Client: The target is the RNAP delta factor from Erysipelotrichaceae: MKQPMIDVAYEVLKETNGDLVFIDLFNAVCERNELTESQKEDRIAQFYTDLSLDGRFVCMDNNSWDIKSRHRYEEVRKANLSDILIDDEMMMEE

The starting binder is: NNKKKKEKKKEFLFILKFLFKAVKILLEMLKKDPTEEILIALQRLLINMKKEEKEHPEFVDEEIRRKFKEVVKEYRKIKRKYLKKQ

In silico complex, binder last:
Amino acid sequence: MKQPMIDVAYEVLKETNGDLVFIDLFNAVCERNELTESQKEDRIAQFYTDLSLDGRFVCMDNNSWDIKSRHRYEEVRKANLSDILIDDEMMMEE
Amino acid sequence: NNKKKKEKKKEFLFILKFLFKAVKILLEMLKKDPTEEILIALQRLLINMKKEEKEHPEFVDEEIRRKFKEVVKEYRKIKRKYLKKQ
Repeated sequence: MKQPMIDVAYEVLKETNGDLVFIDLFNAVCERNELTESQKEDRIAQFYTDLSLDGRFVCMDNNSWDIKSRHRYEEVRKANLSDILIDDEMMMEE
Repeated sequence: NNKKKKEKKKEFLFILKFLFKAVKILLEMLKKDPTEEILIALQRLLINMKKEEKEHPEFVDEEIRRKFKEVVKEYRKIKRKYLKKQ
């Protein structure tokens, strides 16, 4: 039985010398789990949400992802710090 | 030139398509179980979508703008309810 995609993502990042842009991480996971192109399209959105909610991962700039344990506490706080009220207001200004 | 621009637009639209789907997933999760963790994840996703829009403003049409405004409006509604329950 193949591993859950989120656990495969952890292994991919463990083997990588740095963060990966989301689409590269997703494609690597899909390759290991031998997903068809139809399955990729069906699962990419759920995979993104799973990644966003899993505590082992941190989102860096430009939608790049890495393992949280590789980063010092202050770097992780900064990367995950979203002062929701201020950024939310500026995001919608346009 | 035109082929290269079309390929970039196709990639841009594909990225936004799955990001909008991820937004819908997170909004449904918040309706069932409104937690701070999910709310923060949704905000980060919306910020990232805005960054994508700013990177390629030439590919952003009125439908994309309208859809984004709709999901942000729903996000703000849920955030307000969550903050009131604090």

Consultant: All structures and binding effects here are model predictions, so experiments might show something different.

Client: How is the favourability of binding affected by E37->N and L45->M? In binder helix 2, E37 grazes target L53 and L45 rests on target Y48.

Consultant: It is predicted to be essentially unaffected, so the starting design remains the reference. N37 still grazes L53, while M45 keeps Y48 and adds target T49. Methionine probably does much the same hydrophobic job as leucine.

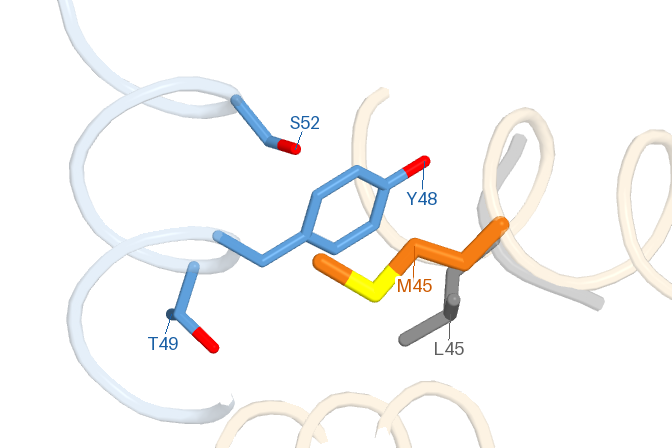
L45->M beside target Y48, T49 and S52, with the old side chain gray, the new one orange and target residues blue. The close-ups each come from a single predicted structure, whose polar contacts are dashed; the text follows the consensus of the predictions, so the two can differ.

Client: Do F18->Y, K21->G, I47->K and N48->R push affinity up or down? In helix 1, F18 lies against target F22, I44 and Y48, and K21 skims target A45. In helix 2, I47 meets target D87 and M91, and N48 hydrogen-bonds to target Y48.

Consultant: Up, by prediction, and this becomes the reference. Y18 keeps the ring's contacts and adds a hydrogen bond to target N63. R48 also reaches N63 and bonds to the target's D61 backbone, K47 lies on target M90, and G21 stays near A45. The new hydrogen bonds may outweigh the loss of salt bridges to target D88, though no change is tested alone.

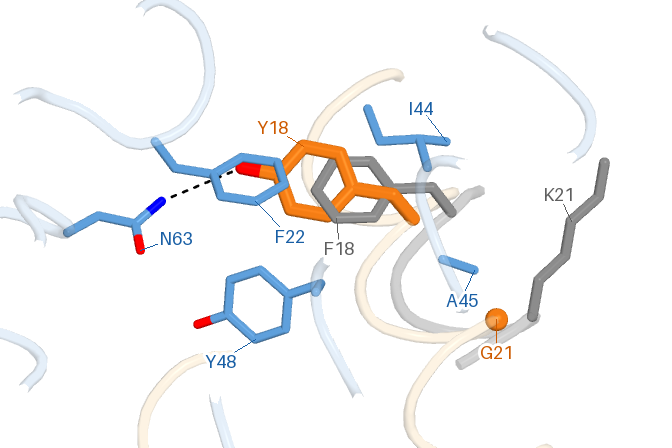
F18->Y and K21->G with target F22, I44, A45, Y48 and N63.

Client: Evaluate F14->M, Y18->K, K47->Y and R48->N. F14, in helix 1, touches target I23 and I44, and the other three make the contacts just described.

Consultant: This design probably underperforms the reference by a wide margin. The binder shifts, M14 has no steady partner, and K18 lies on target E41 and I44, away from F22 and Y48. Y47 keeps M90, and N48 bonds to N63. Removing both rings from a hydrophobic patch is a plausible cause.

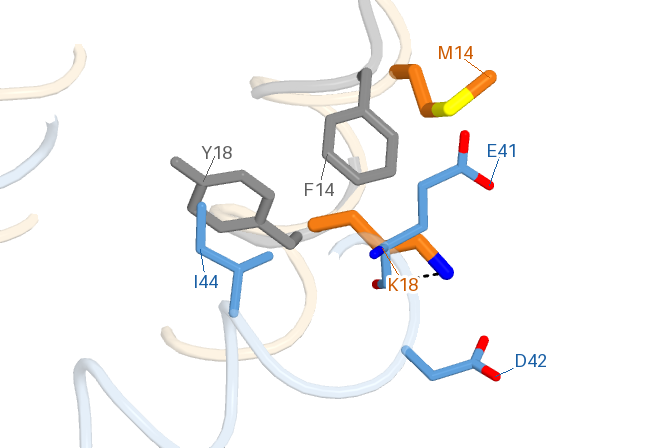
Y18->K and F14->M near target E41, D42 and I44, with the old binder laid onto the new pose.

Client: Does a design with Y18->R, M29->F, K73->I and Y75->L retain, exceed or fall short of the reference's binding? Y18 sits against target F22, I44 and Y48, and M29 against target L53. In helix 3, K73 has no steady partner and Y75 touches target M91.

Consultant: It falls far short in the prediction, with no reliable placement on the target. Putting a charge into Y18's hydrophobic site is one suspect among the four changes.

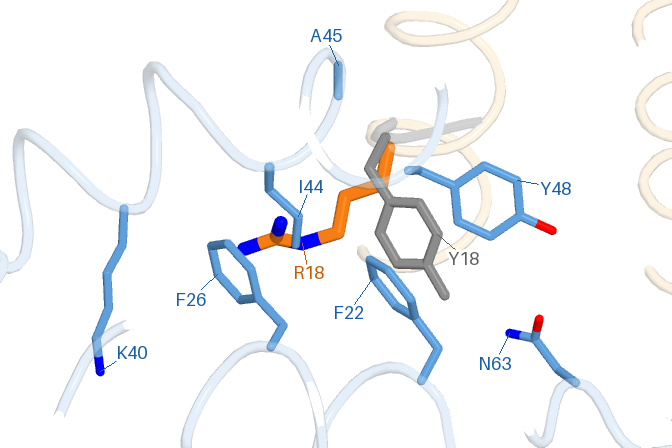
Y18->R laid onto the reference pose, near target F22, I44, Y48 and N63.

Client: What happens to binding with L19->I, I25->A, E37->Y and L46->K? In helix 1, L19 touches target Y48, and I25 covers target A45, Q46 and T49. E37 and L46 brush target L53 and M90, respectively.

Consultant: Predicted favourability drops sharply, and the binder moves. I19 loses Y48, and A25 hardly reaches T49. Y37 bonds to target Y73 and K46 pairs with target D87, but these apparently cannot make up for the thinner packing along helix 1.

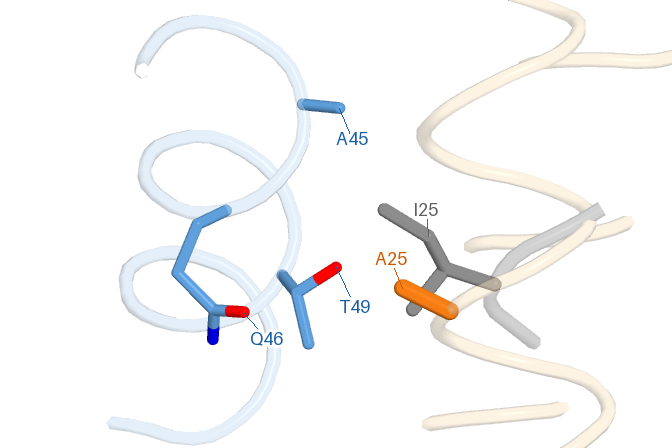
I25->A with target A45, Q46 and T49.

Client: Which way do L19->Y, I25->Q, E36->F and Q43->R move affinity? L19 and I25 sit as before. In helix 2, E36 skims target L81 and I84, while Q43 touches I84 and bonds to the target's D83 backbone.

Consultant: Steeply down, the model suggests. Yet Y19 bonds to target N63, Q25 bonds to target T49, F36 settles on L81 and I84, and R43 forms a salt bridge with target D87. These contacts don't explain the loss, though polar Q25 does give up isoleucine's contact with target A45.

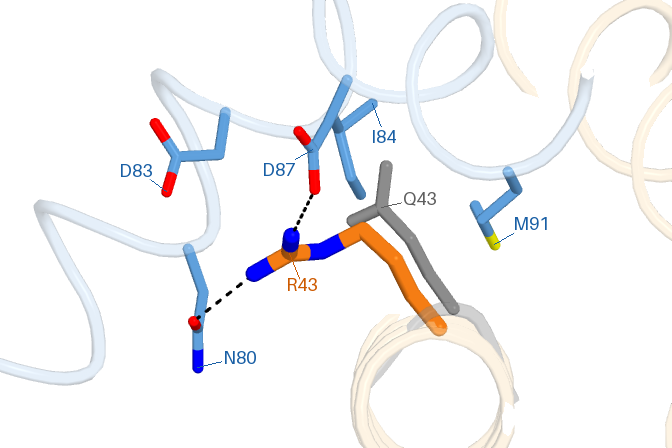
Q43->R with target D83, I84 and D87.

Client: How does a design with A41->S and R48->Q compare? In helix 2, A41 lightly touches target S52 and L53, and R48 reaches target N63 and the D61 backbone.

Consultant: It probably underperforms the reference. S41 gains a hydrogen bond to the S52 backbone, while Q48 keeps N63 but loses D61. Arginine's length and charge may suit this acidic loop better.

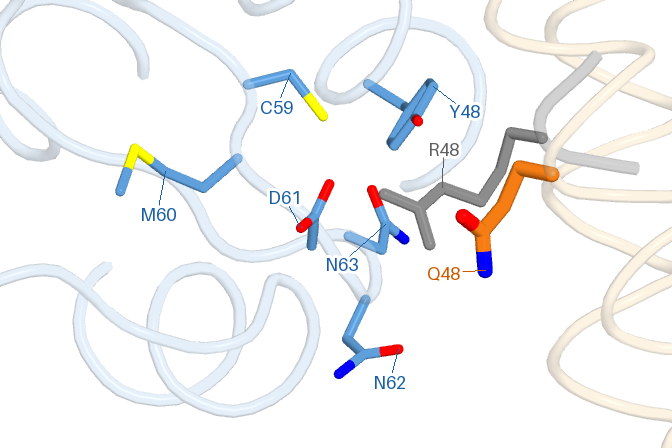
R48->Q with target C59, D61 and N63.

Client: Is binding retained, exceeded or reduced with L46->G and K50->R? Both helix 2 residues only graze target M90.

Consultant: Reduced, according to the prediction. Both replacements make only glancing contact with the target's methionines, and binder Q43 stops packing against target I84. Glycine may destabilize the helix, a cost that contacts alone would not reveal.

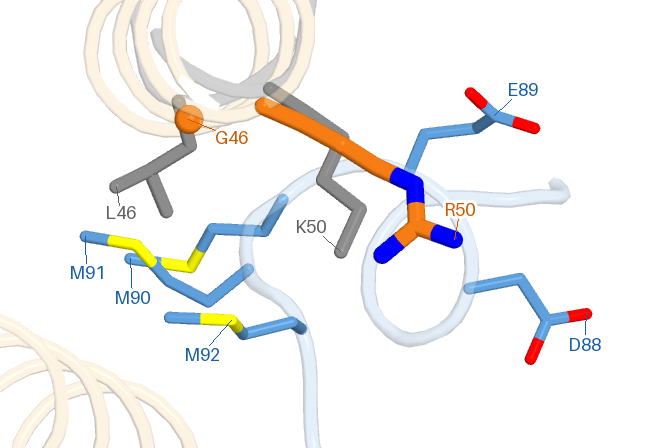
K50->R and L46->G near target M90, M91 and M92.

Client: How do F14->L and R76->V affect the favourability of binding? F14 lies on target I23 and I44. R76, in helix 3, touches target M91 and bonds to its backbone.

Consultant: It goes down in the model. L14 loses I44 and scarcely reaches I23, while V76 trades M91 for target D88 and M92. Leucine may be too small to span the two isoleucines, though the lost hydrogen bond could also matter.

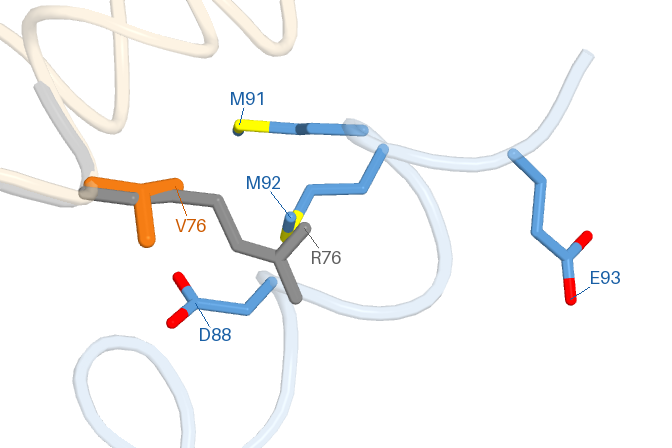
R76->V with target D88, M91 and M92.

Client: I'd welcome your opinion on Y18->W, I40->Q, A41->L and K69->R. Y18 occupies the target's F22, I44 and Y48 patch, and I40, in helix 2, touches target I84. A41 skims target S52 and L53, and K69, in helix 3, skims target E93.

Consultant: Predicted affinity falls a long way, and no dependable binding arrangement emerges. Tryptophan and leucine might crowd their sites, while glutamine replaces a hydrophobic contact, but these effects cannot be separated.

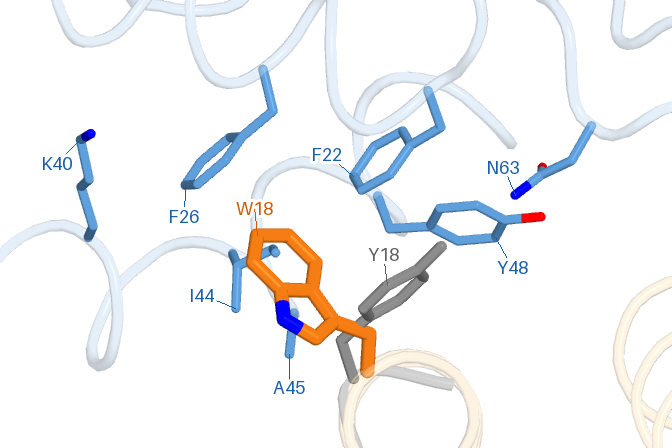
Y18->W laid onto the reference pose, near target F22, I44, Y48 and N63.

Client: Evaluate F14->M, E36->Q, K51->V and K79->E. F14 spans target I23 and I44, and E36 brushes target L81 and I84. K51, in helix 2, bonds to the target's D61 backbone. K79, in helix 3, bonds to the I84 backbone and pairs with target D87.

Consultant: It probably underperforms the reference. M14 keeps only I23, and the other three have no steady partners. Glutamate at 79 is likely a poor match for the target's acidic tail, and position 14 again loses I44.

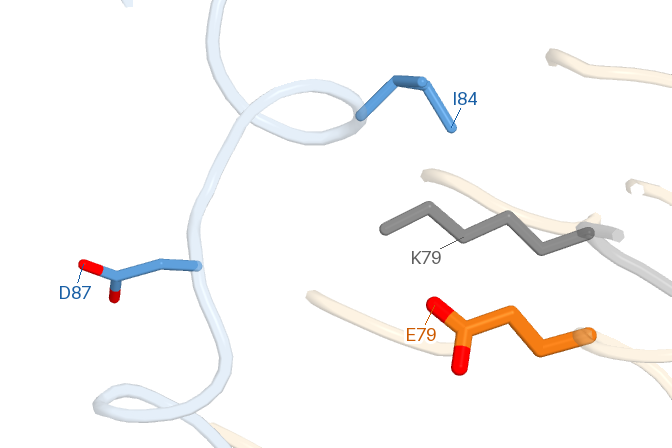
K79->E with target I84 and D87.

Client: Where do L26->W, K50->F, Y75->K and R76->K leave binding? L26, in helix 1, rests on target T49 and L53. K50 grazes target M90, and Y75 and R76 both touch target M91.

Consultant: Far short of the reference, as modelled. W26 bonds to T49 and reaches target Y48 and S52, but loses L53. F50 picks up M91, while both new lysines leave it for target D88. Several salt bridges appear, so the cost may lie in disturbed packing around L53 and M91.

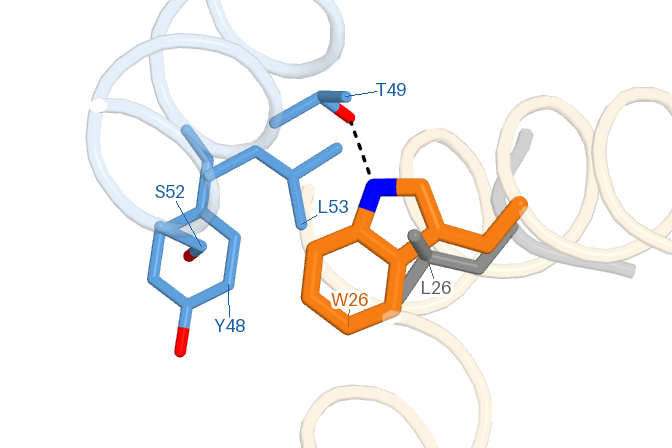
L26->W with target Y48, T49, S52 and L53.

Client: How does binding respond to I25->D and I40->L? I25 covers target A45, Q46 and T49, and I40 touches target I84.

Consultant: Its predicted favourability falls heavily, with no trustworthy pose. I40->L is chemically mild, so aspartate is the likelier cause, since burying a charge in place of isoleucine is usually costly.

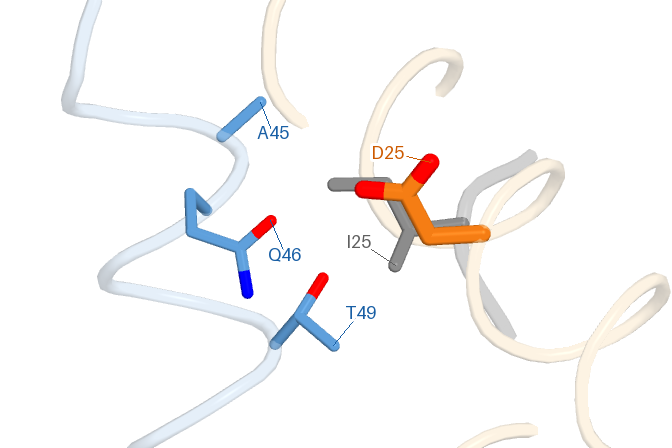
I25->D with target A45, Q46 and T49.

Client: Up or down for A22->H, E36->K, Q43->R and V72->K? A22, in helix 1, sits against target Y48. E36 and Q43 lie by target I84, and V72, in helix 3, touches target M91.

Consultant: Far down, by prediction, and the binder cannot be placed with confidence. Histidine may not fit where alanine meets Y48, and K72 puts a charge at a hydrophobic contact. Both designs with R43 fare badly, though each has other changes.

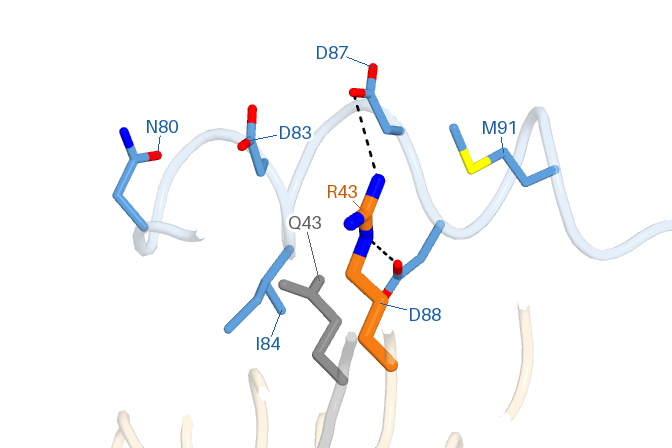
Q43->R near target D83, I84, D87 and M91.

Client: Assess G21->K, R44->N, K47->L and R48->Q. G21 is close to target A45, and R44, in helix 2, grazes target C59. K47 lies on target M90, and R48 reaches target D61 and N63.

Consultant: It probably underperforms the reference badly. K21 skims target E41 and A45, N44 meets C59, L47 moves to target L85, and Q48 bonds to N63. The pose shifts, pulling F14 off target I23 and I44, and Y18 off target Y48. That lost aromatic packing may explain the drop.

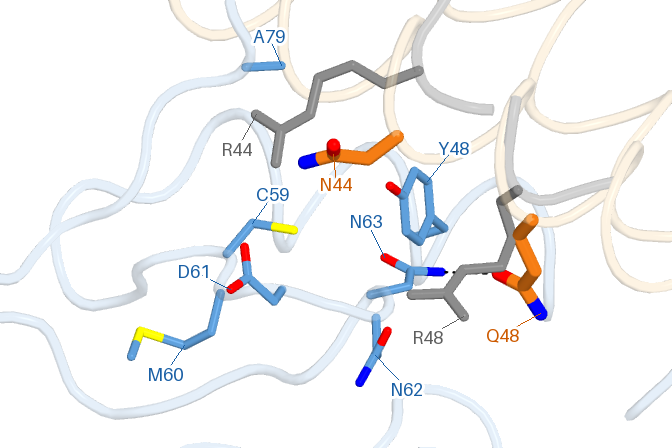
R48->Q and R44->N with target C59, D61, N63 and A79.

Client: Do I25->S, L46->F, K47->R and Y75->L retain, exceed or fall short of the reference's binding? I25 covers target A45, Q46 and T49, L46 and K47 adjoin target M90, and Y75 touches target M91.

Consultant: They are predicted to fall far short. F46 meets both methionines, and R47 and L75 keep their partners. S25 bonds to Q46 and touches T49 but loses A45. As with alanine, glutamine and aspartate, the missing hydrophobic bulk at 25 is a likely contributor.

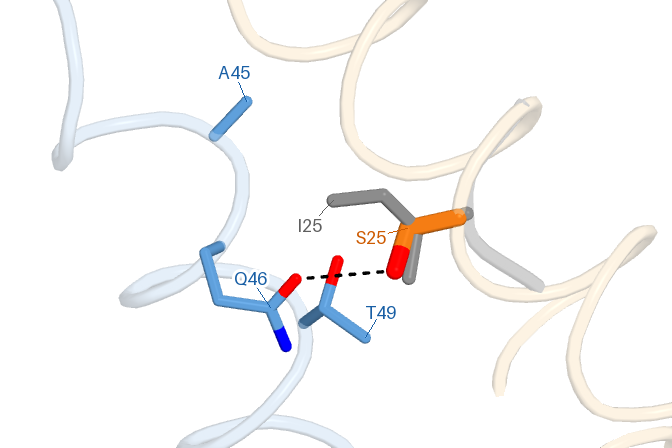
I25->S with target A45, Q46 and T49.

Client: How is favourability affected by L19->K and Q43->Y? L19 rests on target Y48, while Q43 touches target I84 and bonds to the target's D83 backbone.

Consultant: It goes up in the prediction, making this the new reference. K19 keeps Y48, presumably through its carbon chain. Y43 nestles among target A79, I84, D87 and M91 and hydrogen-bonds to D87. Binder K47 now pairs with D87 too, and R48 moves from target N63 to C59. Tyrosine seems suited to this partly hydrophobic, partly acidic site, though K19 may share the credit.

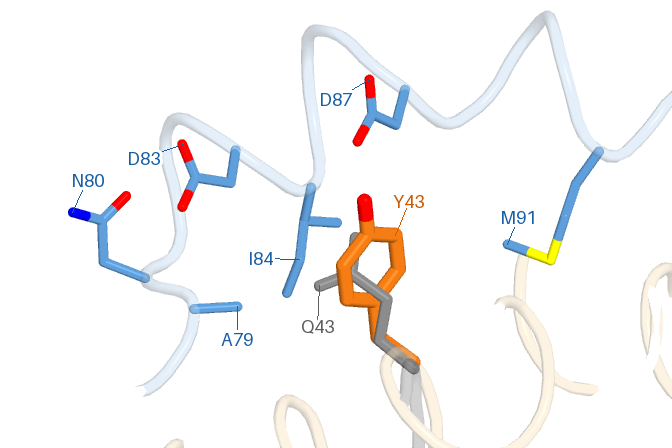
Q43->Y with target A79, I84, D87 and M91.

Client: Which way do I40->V, R44->N, E55->K and R76->L push affinity? I40 now touches target A79 and N80, and R44 target K78 and A79. E55, in helix 2, has no steady partner. R76 pairs with target D88 and touches target M92.

Consultant: Neither direction, the model suggests, so the reference stands. V40 and N44 only brush A79, K55 target N62, and L76 D88. New hydrogen bonds from R48 to target Y48 and from K79 to the target's I84 backbone may compensate.

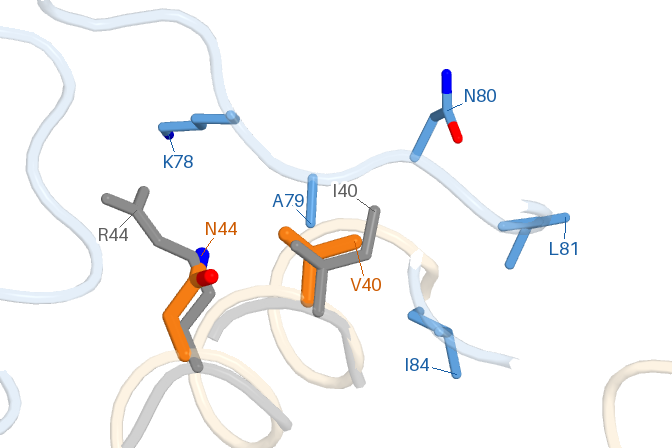
I40->V and R44->N with target K78, A79, N80 and I84.

Client: Evaluate K17->R, K50->M, K69->Y and R76->Y. K17, in helix 1, and K69 have no steady partners. K50 skims target M91 and E94, and R76 meets target D88 and M92.

Consultant: It probably matches the reference, which stays. R17 remains free, M50 touches target M90, and Y69 grazes the target's last residues. Y76 lies on M90 and M91 and bonds to the target's D87 backbone, while Y43 loses target A79 and M91. The gains and losses seem to cancel.

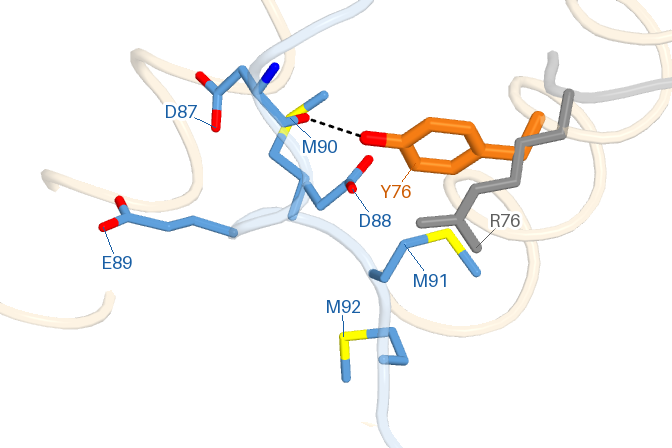
R76->Y with target D87, D88, M90 and M91.

Client: Which design is best overall?

Consultant: The one carrying F18->Y, K21->G, I47->K and N48->R, followed by L19->K and Q43->Y. It has a confident modelled interface and is predicted to bind far better than the start: NNKKKKEKKKEFLFILKYKFGAVKILLEMLKKDPTEEILIALYRLLKRMKKEEKEHPEFVDEEIRRKFKEVVKEYRKIKRKYLKKQ

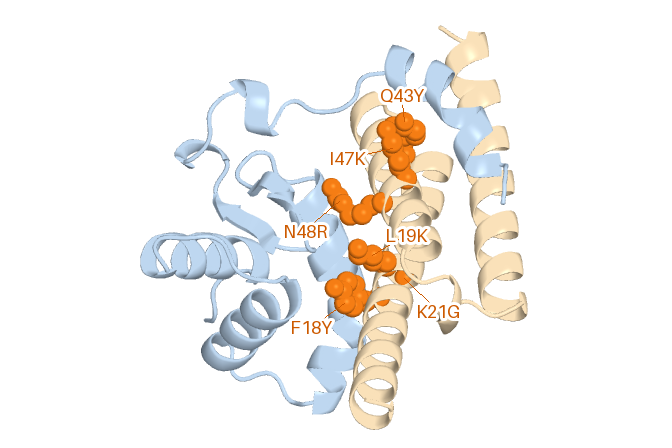
The whole final complex, with the target pale blue, the binder pale orange and side chains that differ from the start as orange spheres.

Client: What does this target want from a binder?

Consultant: The predictions favor a hydrophobic face on binder helix 1. F14 spans target I23 and I44, and Y18 covers target F22, I44 and Y48 while bonding to N63. A small A22 sits against target Y48, and I25, L26 and M29 cover the target surface from A45 to L53.

On helices 2 and 3, they favor tyrosine at 43 between target A79, I84, D87 and M91, with L46 and Y75 against M91. Positive K47 and K79 meet target D87 and D88, and R48 lies by the target's C59. Positions 40, 44 and 76 appear more forgiving once Y43 is present.

The predictions argue against losing the ring at 14, charge or extra bulk at 18, small or polar residues at 25, glycine at 46 and an acid at 79. Because changes come in groups, these preferences are inferences. Extra hydrogen bonds and salt bridges do not appear to rescue a design that gives up its hydrophobic packing.